The starting design, a nanobody, sat with its three CDR loops across helices, strands and loops of bacterial 6-carboxy-5,6,7,8-tetrahydropterin synthase. All structures and outcomes here were computed, not measured, with each substitution's effect inferred from how a predictive model rated the interface.

Target: MEGSRWDDFYHQSEFQEELKLELTKIGKEYKWEMSHRLPFHEGPCKNIHGHTYKLIIELEGTLVNEAMVVDYYEIDKIFKPILQQLDHAFLCDKDDVEIIDFLKSQGFKHYVIDYLTTSENIVTFFIEIARAEFASFDNLHSLKIRVYETEDAYAERTVKLK

Starting design: QVQLVESGGALVQPGGSLRLSCAASGYDVEFSSVRWYRQAPGKEREWVAGIRPGTGYTKYEDSVKGRFTISRDDARNTVYLQMNSLKPEDTAVYYCAKGARLLNPDDYYYWGQGTQVTVSS

Residues are numbered sequentially along each chain, not by an antibody scheme. The binder's F31 lay against a target helix, while its D28 and E30 paired with target R131 and R157. Its CDR2 met the target's acidic D93 and D95, and its CDR3 covered the target's surface around V112 and F125.

## Design 1

E30A, S33N and Y57M replaced a salt bridge to target R157, a glancing contact with D114 and packing against L116. Computed binding fell sharply. No reliable pose emerged, leaving the cause unresolved.

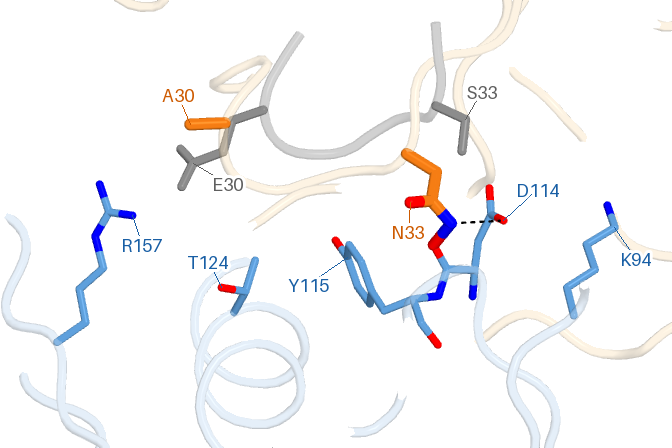
S33N and E30A near target D114 and R157, with old side chains gray, new ones orange and target residues blue. The close-ups each come from a single predicted structure, whose polar contacts are dashed; the discussion ignores those that don't recur across predictions.

## Design 2

F31Y altered the ring lying on target T124, I127, E128 and R131, alongside R35Y near the like-charged K94 and Y57W on L116. The set was predicted to be strongly deleterious. It gave no convincing pose; the larger aromatics may have crowded the interface.

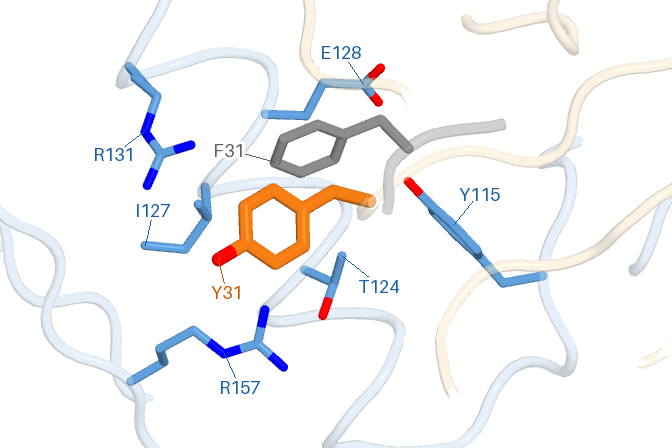
F31Y among target T124, I127, E128 and R131.

## Design 3

R101F and L102N replaced a salt bridge to target E128 and packing along V112, I113 and D114. Computed binding went up, making this the running best. In a shifted pose, F101 lay on target F125, E128 and I129, and N102 grazed Y111. Binder R35 left target K94 to pair with D95, so better charge matching may have helped alongside the aromatic packing.

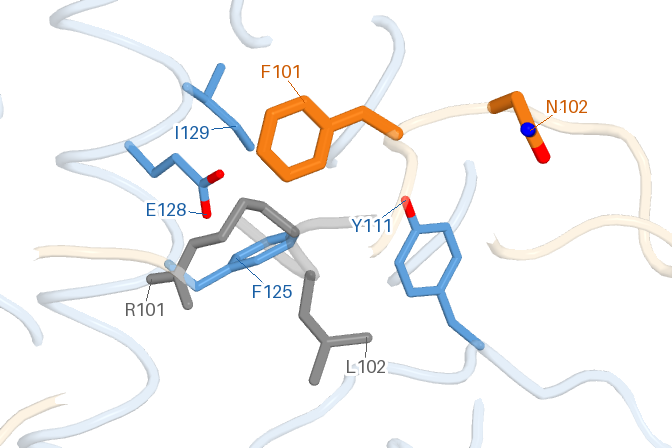
R101F and L102N near target Y111, F125 and I129, with the old binder laid onto the new pose.

## Design 4

F31V shrank a side chain now also reaching target R157 and V159. It came with K59G, where lysine had brushed target D95, and Y108W, at a position without steady contact. Computed binding dropped steeply. No dependable pose remained, perhaps because valine could not fill the ring's space.

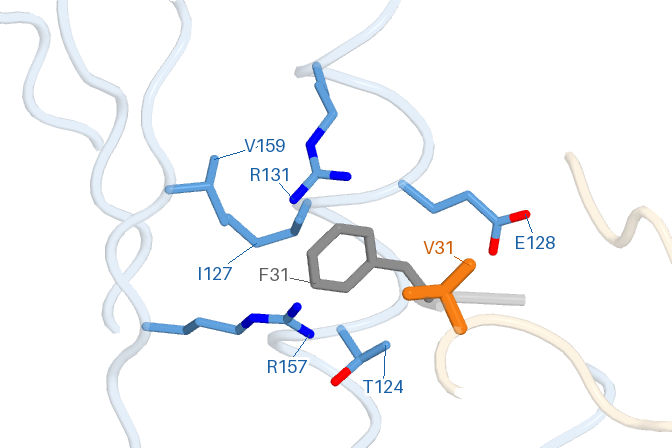
F31V facing target I127, R131 and V159.

## Design 5

D28Y and E30R removed salt bridges to target R131 and R157, and S33R replaced a serine hydrogen-bonded to the backbone of D114. The prediction was strongly deleterious, and the pose uncertain. Arginine facing target R157 could have turned attraction into repulsion.

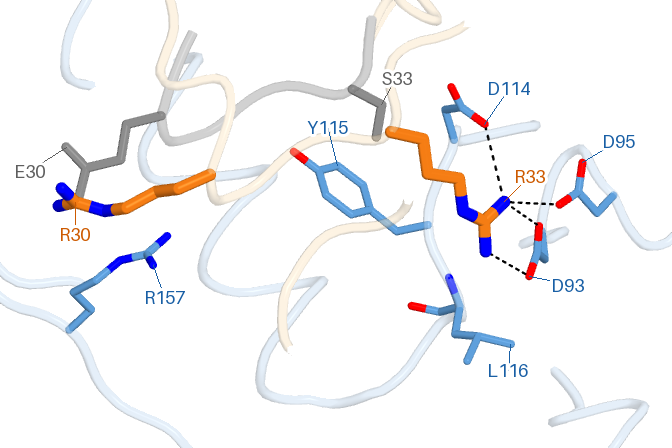
S33R and E30R near target D114 and R157.

## Design 6

F31Y, on the target helix, joined R52I and K98Q, which removed salt bridges to target D93, D95, D114 and E128. Computed binding went far down, without a trustworthy pose. Lost charge pairing and an awkwardly buried hydroxyl were both plausible causes.

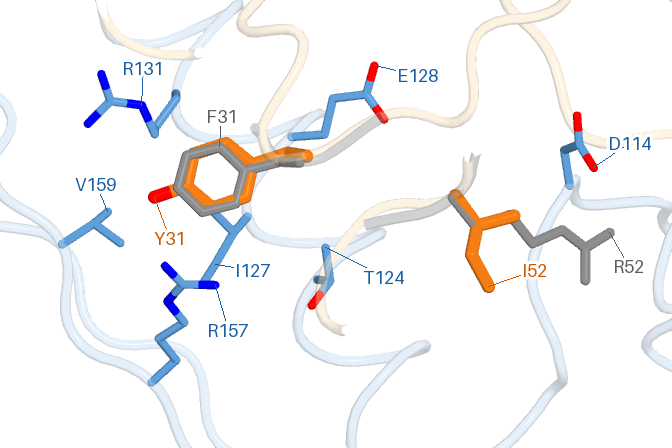
F31Y and R52I near target I127 and D114, with the variant laid onto the earlier design's pose.

## Design 7

P53G removed a proline resting on target Y115 and T124, F101Y extended the ring on F125 and I129, and P105D changed a residue with no steady partner. Together they were predicted to be beneficial and were carried forward. Y101 kept the packing and hydrogen-bonded to target E133, while D105 paired with target K104. These polar gains probably outweighed the thinner contact at G53.

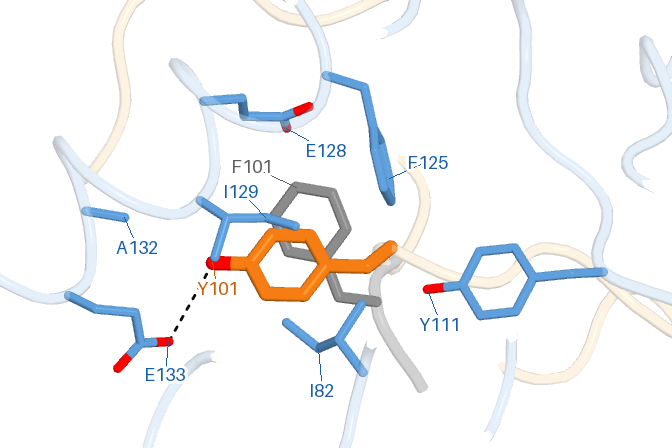
F101Y beside target F125, I129 and E133.

## Design 8

R52M replaced the arginine bridging target D93, D95 and D114. G53P restored proline where glycine had skimmed target Y115 and T124, and Y101R replaced the ring bonded to E133. Computed binding rose, giving a new running best. M52 and P53 both packed against target Y115, while R101 lay along I129 and formed a salt bridge with E133. The restored packing and new charge pair may have contributed, though neither was isolated.

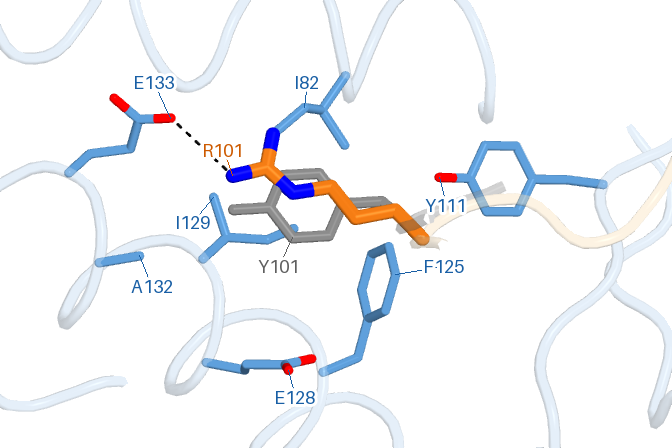
Y101R beside target F125, I129 and E133.

## Design 9

M52Y and N102R changed the methionine on target Y115 and the asparagine bonded to the backbone of V112. The pair was predicted to be deleterious. Y52 hydrogen-bonded to target D93 and D95, and R102 to Q85 and the backbone of H110, so the contacts offered no clear explanation.

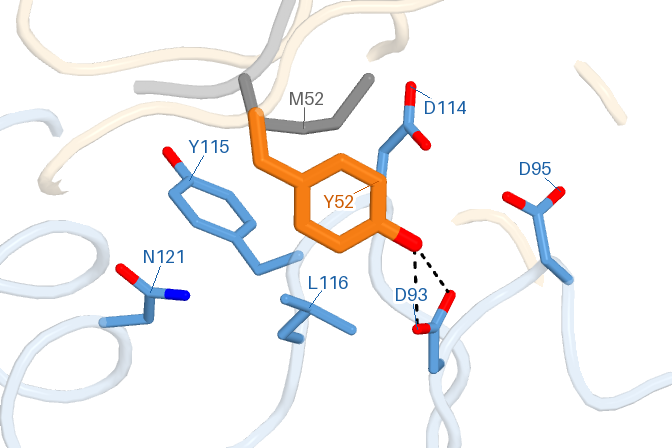
M52Y near target D93, D95 and Y115.

## Design 10

E30Q, S33K and M52Y altered the partners of target R157, D114 and Y115, respectively. A large fall in computed binding followed. The pose was unresolved, but glutamine lacked the charge for a salt bridge, and lysine may have been too long for the serine's place.

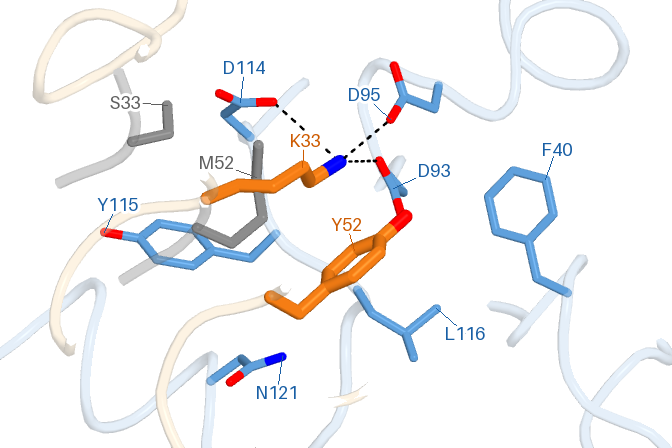
M52Y and S33K near target D114 and Y115.

## Design 11

M52L and P53G changed both residues resting on target Y115, while R101Y removed the salt bridge to E133. This combination was predicted to be highly deleterious and could not be placed reliably. G53 and Y101 had been tolerated alongside binder R52, suggesting that their effect depended on context.

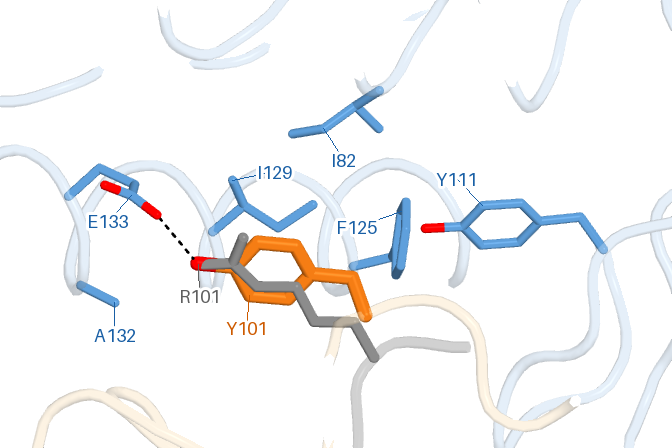
R101Y near target F125, I129 and E133.

## Design 12

Y57M, R101N and N102W replaced residues bonded to the target's L116 backbone, E133 side chain and V112 backbone. Computed binding declined severely. With no credible pose, the loss of those polar links was only a possible cause.

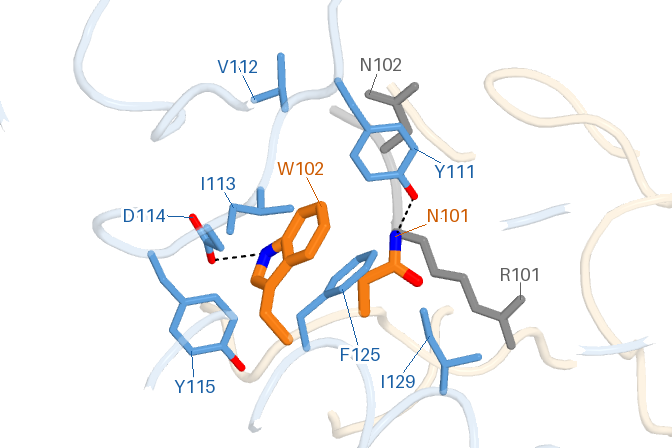
R101N and N102W near target Y111, V112 and I129.

## Design 13

P53G and R101Y, at the contacts with target Y115 and E133, came with N104G, which removed a hydrogen bond to H110 and packing on V112. Computed binding went down markedly. G53 only grazed target T124, Y101 packed without bonding to E133, and G104 held no steady contact, suggesting cumulative losses.

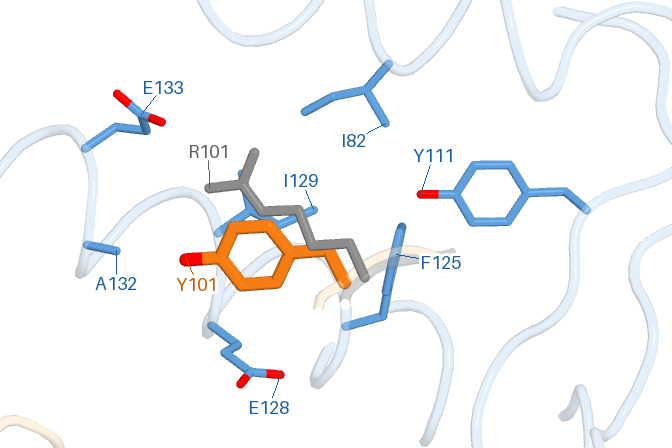
R101Y beside target E128, I129 and E133.

## Design 14

The same P53G and R101Y accompanied N104D, at the contact with target H110 and V112. The predicted effect was deleterious relative to the running best, though milder than in design 13. Binder D104 kept both partners and added a salt bridge to target K104. Since the two designs differed only here, these contacts probably explained aspartate's advantage over glycine.

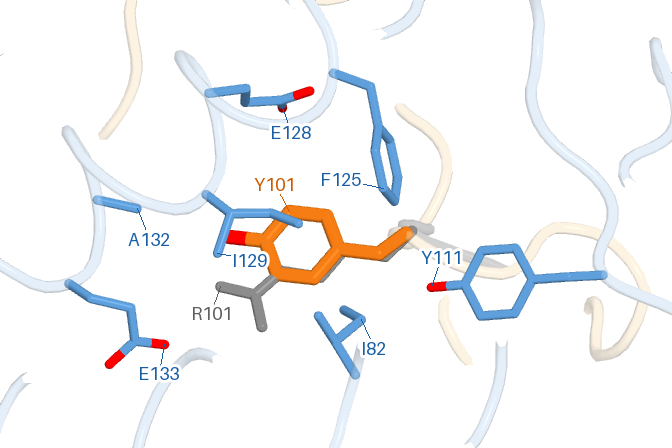
R101Y beside target F125, E128 and I129.

## Design 15

S33K, M52Y and G54E enlarged residues that had bonded to target D114, rested on Y115 and brushed T124. Computed binding plunged. No settled pose was found, possibly because the added bulk held the loops off the surface.

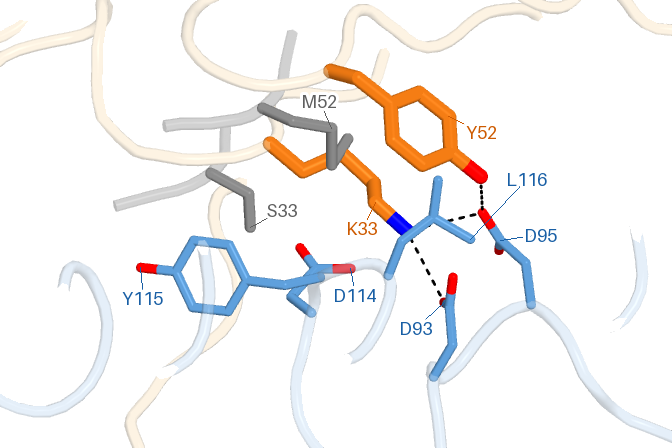
S33K and M52Y near target D95, D114 and Y115.

## Design 16

S33T added a methyl group to the serine bonded to target D114, and Y109V removed a ring lying against K94. Computed binding went down. T33 bonded instead to the backbone of target D114 and V109 made no lasting contact; either change could have been responsible.

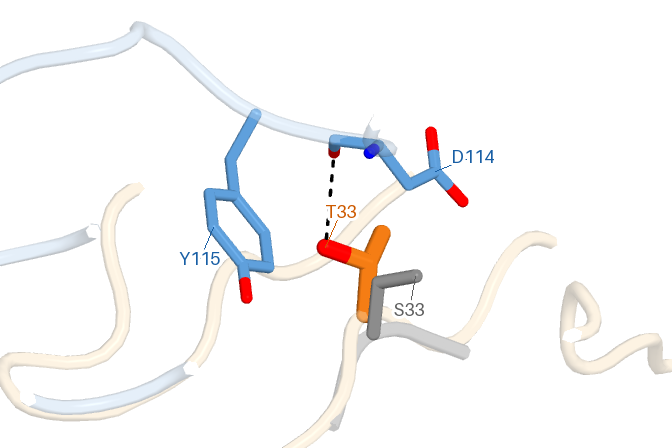
S33T beside target D114 and Y115.

## Design 17

E30W, S33R and M52A replaced the partners of target R157, D114 and Y115. They were predicted to be severely deleterious. R33 formed salt bridges with target D93 and D114, but W30 merely packed against R157, A52 lost contact, and binder R101 parted from target E133. The new charge pairs apparently could not repay those losses.

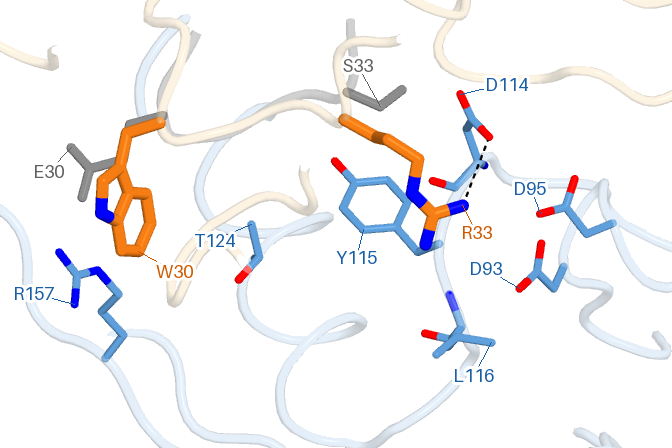
S33R and E30W near target D93, D114 and R157.

## Design 18

F31I changed the ring on the target helix, R101K the partner of target E133, and L103M a leucine spanning target K94 and V112 to D114. Computed binding decreased. I31 no longer reached target R131, R157 or V159, K101 lost the salt bridge, and M103 lost contact with D114. Similar chemistry seemingly could not replace shape and reach.

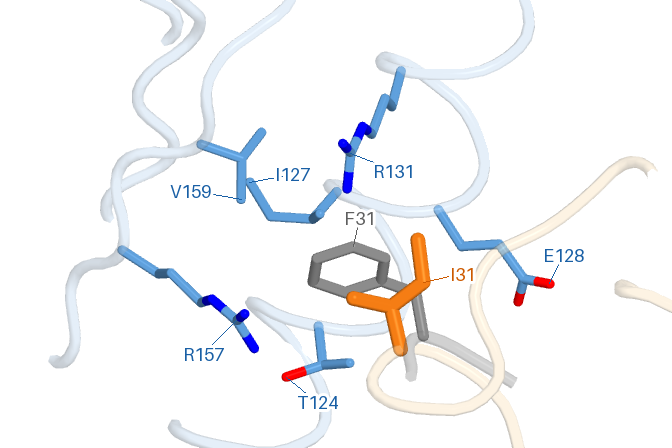
F31I among target T124, I127, R131 and V159.

## What the predictions favored

Design 8 was the overall best, with computed binding far above the start. Its net substitutions were R52M, L102N and P105D.

Final design: QVQLVESGGALVQPGGSLRLSCAASGYDVEFSSVRWYRQAPGKEREWVAGIMPGTGYTKYEDSVKGRFTISRDDARNTVYLQMNSLKPEDTAVYYCAKGARNLNDDDYYYWGQGTQVTVSS

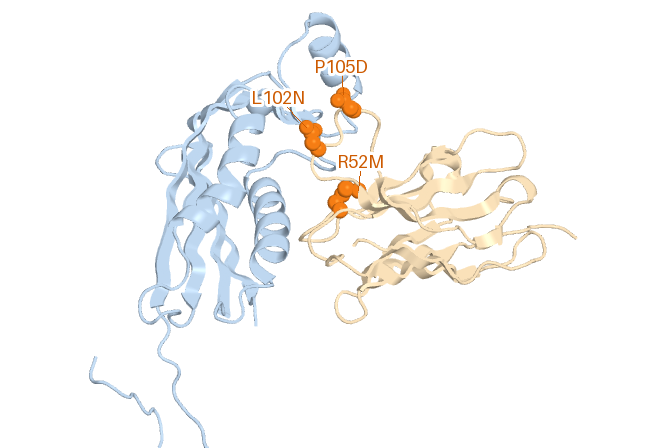
The final complex, with the target pale blue, the binder pale orange and side chains differing from the start as orange spheres.

The predictions favored a binder with phenylalanine at 31 against the target helix, acids at 28 and 30 facing target R131 and R157, and a small serine at 33 beside D114. Methionine at 52 and proline at 53 covered target Y115. Basic side chains at binder positions 35 and 59 met the target's aspartate cluster, and those at 98 and 101 met its E128 and E133. The binder's N102, L103 and N104 held the target strand around V112 through hydrogen bonds and packing.

The predictions disfavored designs that replaced the binder's F31, enlarged its S33, removed the charge at 30 or stripped the side chain from 104. Because substitutions always came in groups, most of these preferences rested on recurring patterns rather than isolated effects.